The target is the phage ABA sandwich domain-containing protein from Paenibacillaceae.

Target sequence: MYLGEKDAKKLISLGFKRTYYVDEIAPFDIYKLNDDEWCVGGRIIPDEILLSPEEVYKNGLWLPNIYDLMLWLERNEFKYILSHNYEGLLYRIEVFDEDKNILVKAKGGTVENVLFKAISKLLEMKI

Starting nanobody, numbered sequentially along the chain: QVQLVESGGGLVQPRGSLRLSCAASGFVDAIARTSWYRQAPGKEREMVSTIKKVYGRTNYSDSVKGRFTISRDNAKNTVYLHMNSLKPEDTAVYYCNARVGDRSPWGQGTQVTVSS

This is the structural model for those sequences.
Amino acid sequence: MYLGEKDAKKLISLGFKRTYYVDEIAPFDIYKLNDDEWCVGGRIIPDEILLSPEEVYKNGLWLPNIYDLMLWLERNEFKYILSHNYEGLLYRIEVFDEDKNILVKAKGGTVENVLFKAISKLLEMKI
Amino acid sequence: QVQLVESGGGLVQPRGSLRLSCAASGFVDAIARTSWYRQAPGKEREMVSTIKKVYGRTNYSDSVKGRFTISRDNAKNTVYLHMNSLKPEDTAVYYCNARVGDRSPWGQGTQVTVSS
Repeated sequence: MYLGEKDAKKLISLGFKRTYYVDEIAPFDIYKLNDDEWCVGGRIIPDEILLSPEEVYKNGLWLPNIYDLMLWLERNEFKYILSHNYEGLLYRIEVFDEDKNILVKAKGGTVENVLFKAISKLLEMKI
Repeated sequence: QVQLVESGGGLVQPRGSLRLSCAASGFVDAIARTSWYRQAPGKEREMVSTIKKVYGRTNYSDSVKGRFTISRDNAKNTVYLHMNSLKPEDTAVYYCNARVGDRSPWGQGTQVTVSS
């Protein structure tokens, strides 16, 4: 339930950054490094390679999960409504400004996909 | 942690201009918005202007609209308050405030005095 490498790279290129305290324990953060995924605080060691958390944080590509994407919206003070269509498999998000006007909206087949699309649109606005 | 340092205050004549700076350091990526407040002697601290980081929107109190402009230099992590057409009633200590998650750190303040 985290973004794939392509989508994570796109967000980072648009200026997406972690906006909460990074030295909190984050045992389920996923990073892509050397064609492998690494779980900081837990471990995924497919080839018995031991890397320090510092090496993973410094050199890896962070793969944000649903919570990270929602927290980014919240910490940047965006109001939003995330909904699921009972007559379909679509998720929808609407993001609002402080005057309750819709800034962006998106739909998609997964929660992380609609969050990715909404955040991408917000970062591309460059207001 | 986020630390804020104001500068640029001083003594200025009426109808004069002044630019205040609020330099941020530390975990600046966590700043959602930056605001200027002011407090005159014997008065409550009041909002002057605010600017959001991602959605660059600015707001001003009615008392300063059209005279003050808030701006942001992302490369320097600095927010400016450009004050024009200054009046004696603008005399106050000006404080920078940032919203960082559930915390709102303050700077030390900088004195602005508009002579009569």

Every structure and effect on binding here is computed, not measured.

Given Y55→H and G101→I, the model expects weaker binding than for the starting design, the first parent. Y55 in CDR2 lies against the target's F78, L103 and M125, while G101 in CDR3 just grazes target R75. The mutant cannot be placed reliably. Histidine may be too polar for that greasy patch, but either edit could be responsible.

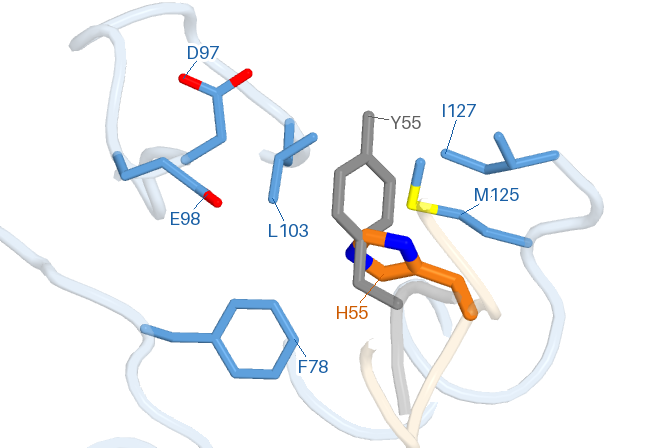
Y55→H near target F78, L103 and M125, with the old side chain gray, the new one orange and target residues blue. Each close-up shows one of several predicted models, with close polar atoms joined by dashes; some don't hold up in repeat predictions, and the text doesn't count them.

Y55→I alone probably makes a better binder, by the prediction, and this mutant becomes the parent. Isoleucine keeps contact with target F78 and L103, though not M125. A compact, fully nonpolar side chain seems to suit this patch better than tyrosine.

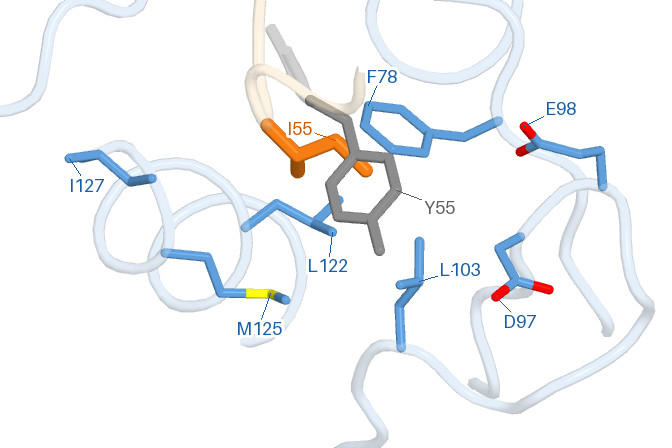
Y55→I beside target F78, L103 and M125.

If F27→V, D29→L and A32→Q are applied in CDR1, predicted binding drops sharply. In the parent, F27 covers target T19 through V22, D29 forms a salt bridge with target K17, and A32 sits against target N76 and E77. With no trustworthy pose for the mutant, lost charge pairing and crowding at position 32 are only guesses.

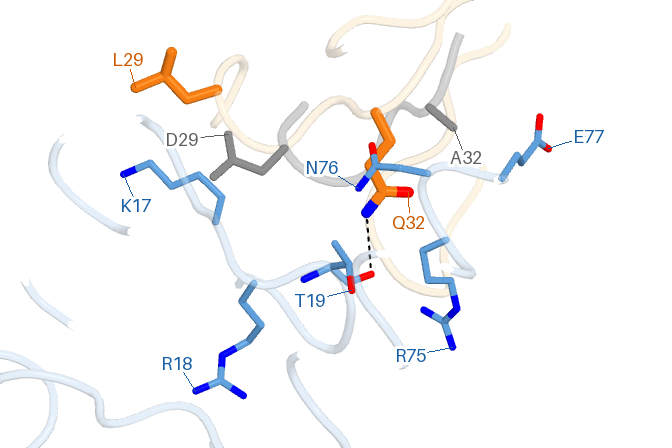
A32→Q and D29→L with target K17, N76 and E77.

With F27→L, A32→N and R57→Y, the model expects much weaker binding. Besides changing the same CDR1 contacts at 27 and 32, this removes the CDR2 arginine that pairs with target D97, E98 and D99. Tyrosine cannot offset those negative charges, a plausible cost, although no dependable complex emerges to check.

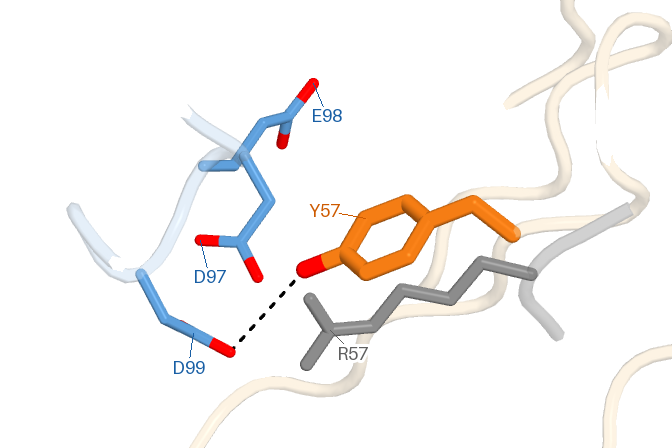
R57→Y beside target D97, E98 and D99.

D29→F, I55→T and R103→D together are predicted to make a far worse binder. The acid facing target K17 is gone, and a smaller, more polar residue replaces the isoleucine on target F78 and L103. Binder R103 has no stable contact to lose, which casts suspicion on the other edits, but the mutant's placement is uncertain.

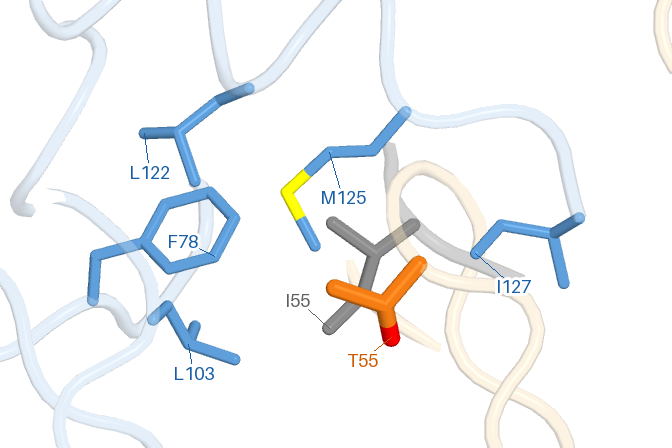
I55→T near target F78 and L103.

Apply R99→H in CDR3 and modelled binding stays about flat, so the parent stands. Either residue only brushes target E77. Binder I55 picks up target M125, with no evident benefit.

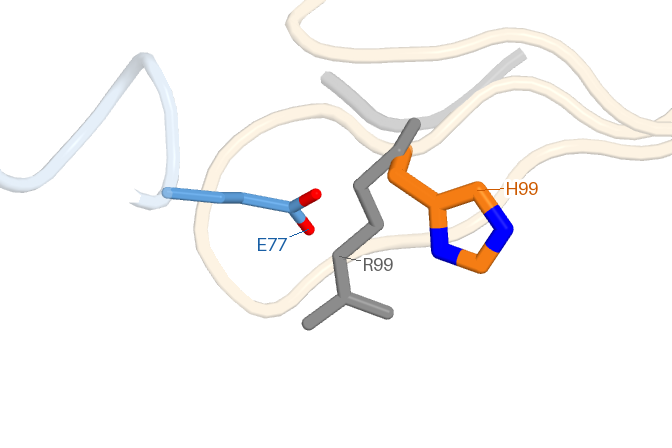
R99→H beside target E77.

Given K52→N in CDR2, expected binding is essentially unaltered, and the edit is not kept. Lysine's salt bridge to target E98 gives way to a glancing contact with target N76, while binder I55 again reaches target M125. That bridge appears dispensable, or its loss is offset.

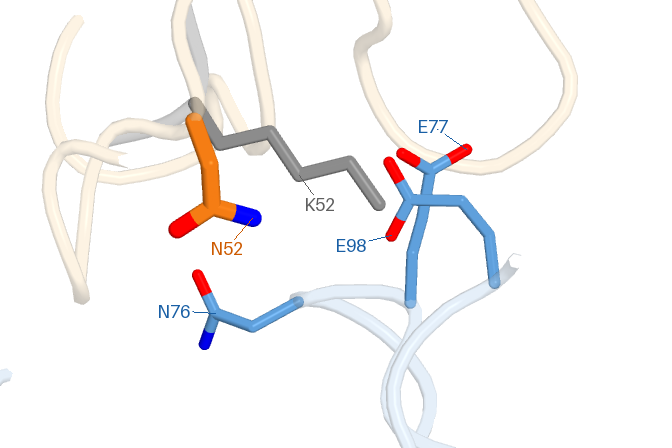
K52→N with target N76, E77 and E98.

F27→E, R57→K and R99→K compute as a roughly neutral change, leaving the parent in place. Of the target stretch that phenylalanine covers, E27 keeps only Y21. K57 still pairs with target D97 and D99 but not E98, and K99 skims target E77 as arginine does. An aromatic ring at 27 is apparently not essential.

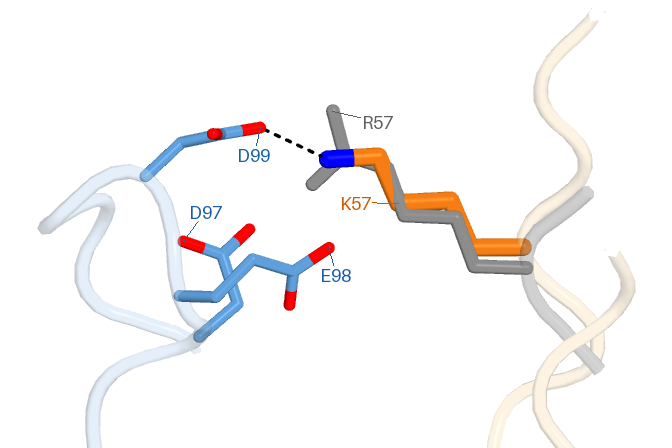
R57→K facing target D97, E98 and D99.

If A30→G, K52→R and R57→K are applied, predicted binding goes up, and all three pass into the new parent. R52 keeps the salt bridge to target E98, rests on F78 and hydrogen bonds to the backbone of N76 and E77. K57 preserves the pairing with target D97, E98 and D99, G30 largely lets go of target T19, and binder R99 now bridges to target E77. Arginine's broad, donor-rich tip at 52 is a tempting explanation, but it is not tested alone.

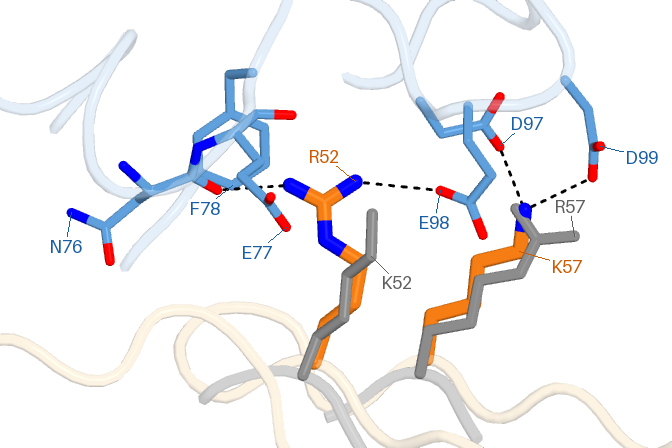
R57→K and K52→R with target N76, E77, F78 and D97 through D99.

For K53→R, the model expects about the same binding, so the lysine stays. It has no consistent partner, whereas arginine hydrogen bonds to target N76. Meanwhile binder R33 loses its packing against target E77, which may cancel the gain.

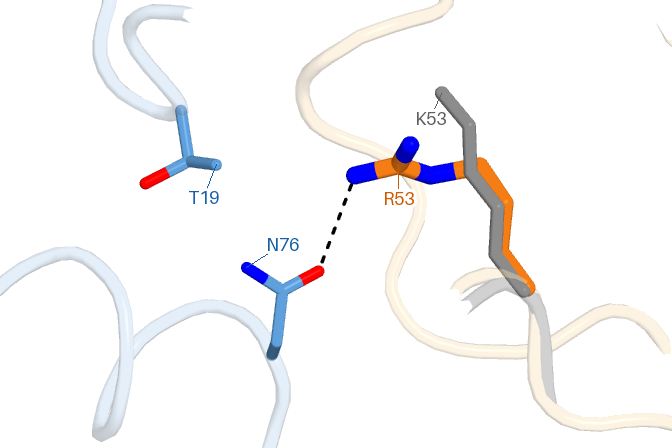
K53→R near target T19 and N76.

D29→P with R33→Y is likely a far worse binder, according to the model. The new CDR1 residues still touch target K17 and E77 respectively, but both salt bridges vanish, and binder K57 stops packing against target E98. Touching these charged residues seems a poor substitute for complementing them.

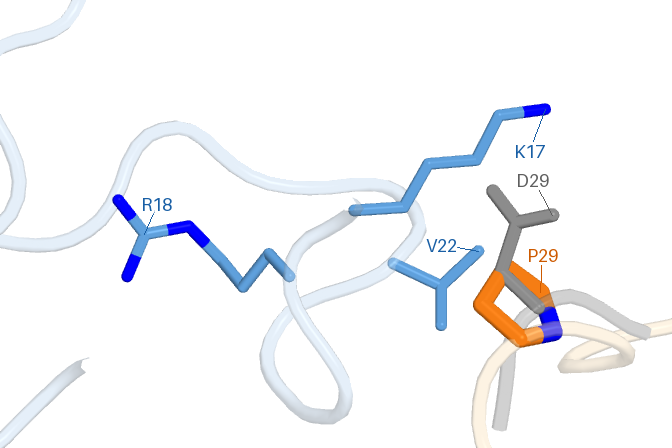
D29→P near target K17, R18 and V22.

Make R52→Y and K57→R, and computed binding falls steeply. Y52 leans on target E98 and hydrogen bonds to it, but gives up the salt bridge, the F78 contact and the backbone bonds to N76 and E77. R57 misses target D99, and binder N59 loses its hydrogen bond to target E98. The cost could come from either edit, since both disturb this CDR2 network.

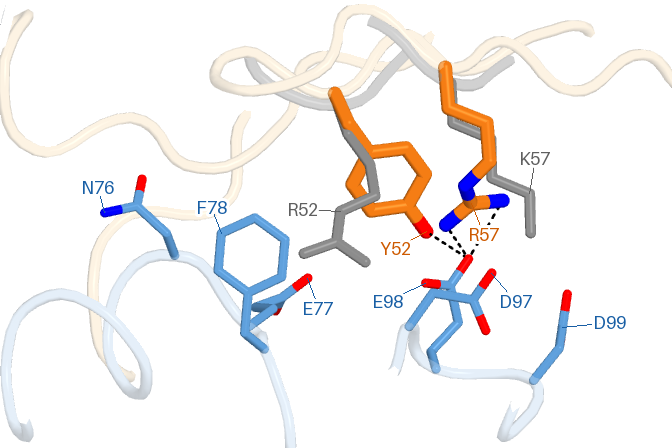
R52→Y and K57→R with target N76, F78, E98 and D99.

Given R33→M alone, the model expects diminished binding. Arginine lies along target E77 and forms a salt bridge with it. Methionine hardly reaches that residue, and binder A32 loses touch with it too. Because methionine is also long and flexible, the missing charge is the likely cause.

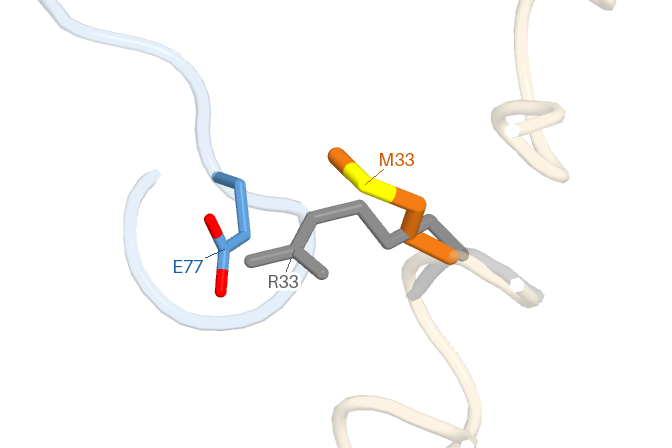
R33→M beside target E77.

I55→G, G56→R and R99→Y give a predicted binder that is much worse. Glycine leaves no side chain for target F78 and L103, tyrosine cannot keep the salt bridge to target E77, and arginine adds bulk where G56 has no regular contact. No convincing pose is found, and the effects cannot be separated.

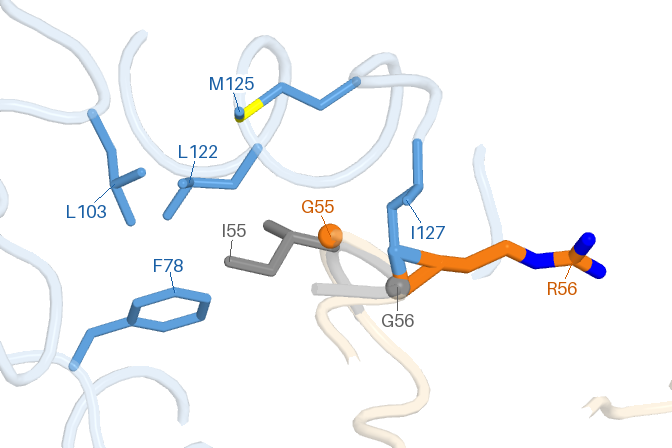
I55→G and G56→R near target F78, L103 and M125.

If R52→H and R103→E are applied, predicted binding rises, making this mutant the parent. H52 keeps target F78 and the N76 backbone bond, while releasing E77 and E98. Binder R33 trades packing on target E77 for a salt bridge to E98, K57 shifts its packing from target E98 to D97, and I55 gains target M125. Binder position 103 makes no lasting contact either way. The rearrangement may explain the gain, but neither edit can take sole credit.

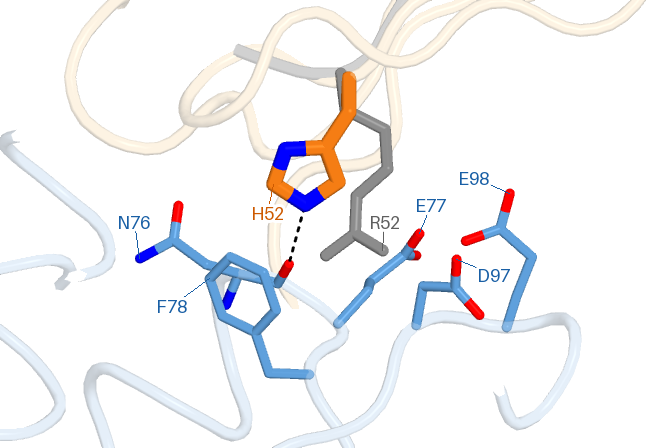
R52→H among target N76, E77, F78 and E98.

With G30→E and H52→L, expected binding is greatly diminished. E30 settles against target T19 more fully than glycine, and V54 gains target L122. However, L52 loses hold of target N76 and F78, F27 comes off target T19, and K57 loses its packing on target D97 and its bridge to E98. Leucine's side chain cannot hydrogen bond, which may matter, as may the added bulk at 30.

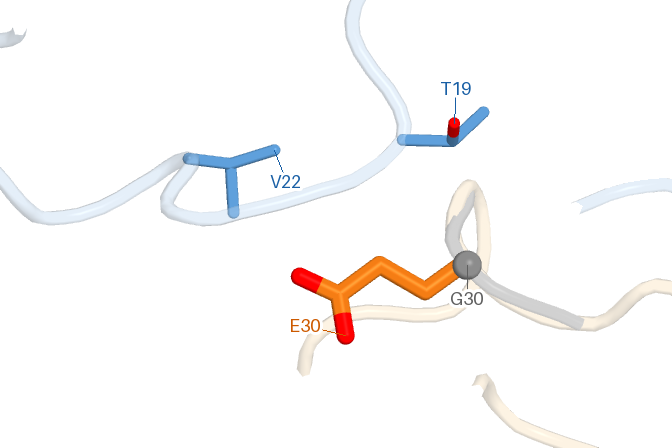
G30→E near target T19 and V22.

H52→R plus K57→R is probably a worse binder, going by the prediction. R52 adds the target E77 backbone to histidine's contacts, and R33 packs against E77 again. Yet R57 pairs only with target D97, dropping E98 and D99, and I55 loses target M125. Lysine may fit that acidic loop better in this setting.

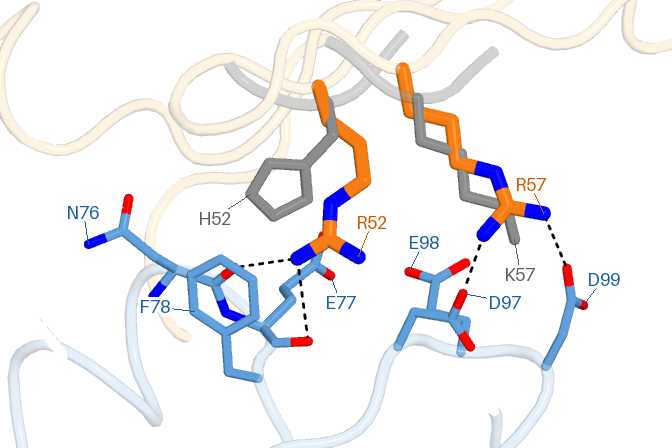
K57→R and H52→R with target N76, E77, F78 and D97 through D99.

Introduce D29→A and N59→Y, and modelled binding goes far down. A29 still touches target K17 but has no charge to offer it. Y59 exchanges a hydrogen bond to target E98 for faint contact with E98 and D99, and nearby K57 loses its D97 packing and E98 bridge. Renewed packing of binder R33 on target E77 does not appear to compensate.

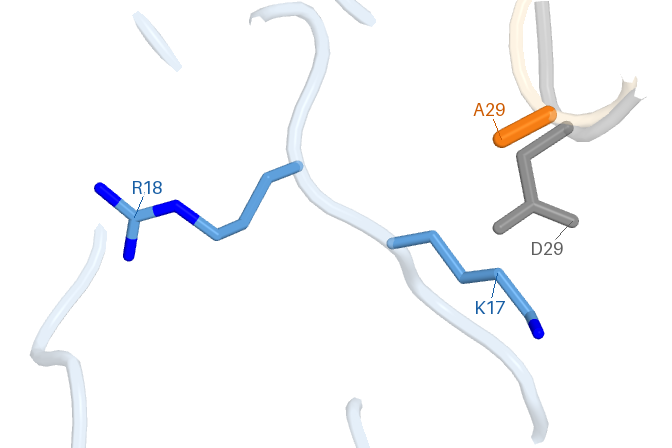
D29→A beside target K17 and R18.

The best design overall is the R52→H, R103→E mutant, which differs from the start by A30→G, K52→H, Y55→I, R57→K and R103→E. It is predicted to bind far better than the start, with moderate confidence in the modelled interface.

Final sequence: QVQLVESGGGLVQPRGSLRLSCAASGFVDGIARTSWYRQAPGKEREMVSTIHKVIGKTNYSDSVKGRFTISRDNAKNTVYLHMNSLKPEDTAVYYCNARVGDESPWGQGTQVTVSS

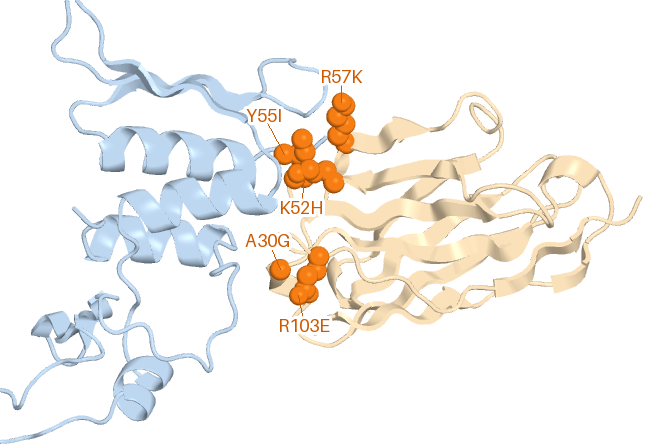
The final complex, with the target pale blue, the binder pale orange and side chains that differ from the start as orange spheres.

Against this target, the predictions favor complementary charges around a small hydrophobic contact. Binder V54 covers target W72, N76 and F78, and I55 covers target F78, L103, M125 and I127, with isoleucine preferred to tyrosine. The target's acids are met by positive residues: R33 and R99 at E77, and K57 at D97 through D99, with N59 hydrogen bonding to E98. Target K17 appears to want an acid at binder position 29, since every mutant lacking D29 fares far worse, though always alongside other edits.

At binder position 52, the favored designs carry histidine or arginine, which hydrogen bond to the target's N76 backbone while resting on F78. Positions 27 and 53 look more forgiving. The predictions argue against removing the charge at 33 and, on the less direct evidence of combined edits, against neutralizing 29, putting leucine or tyrosine at 52, or making 55 tiny or polar.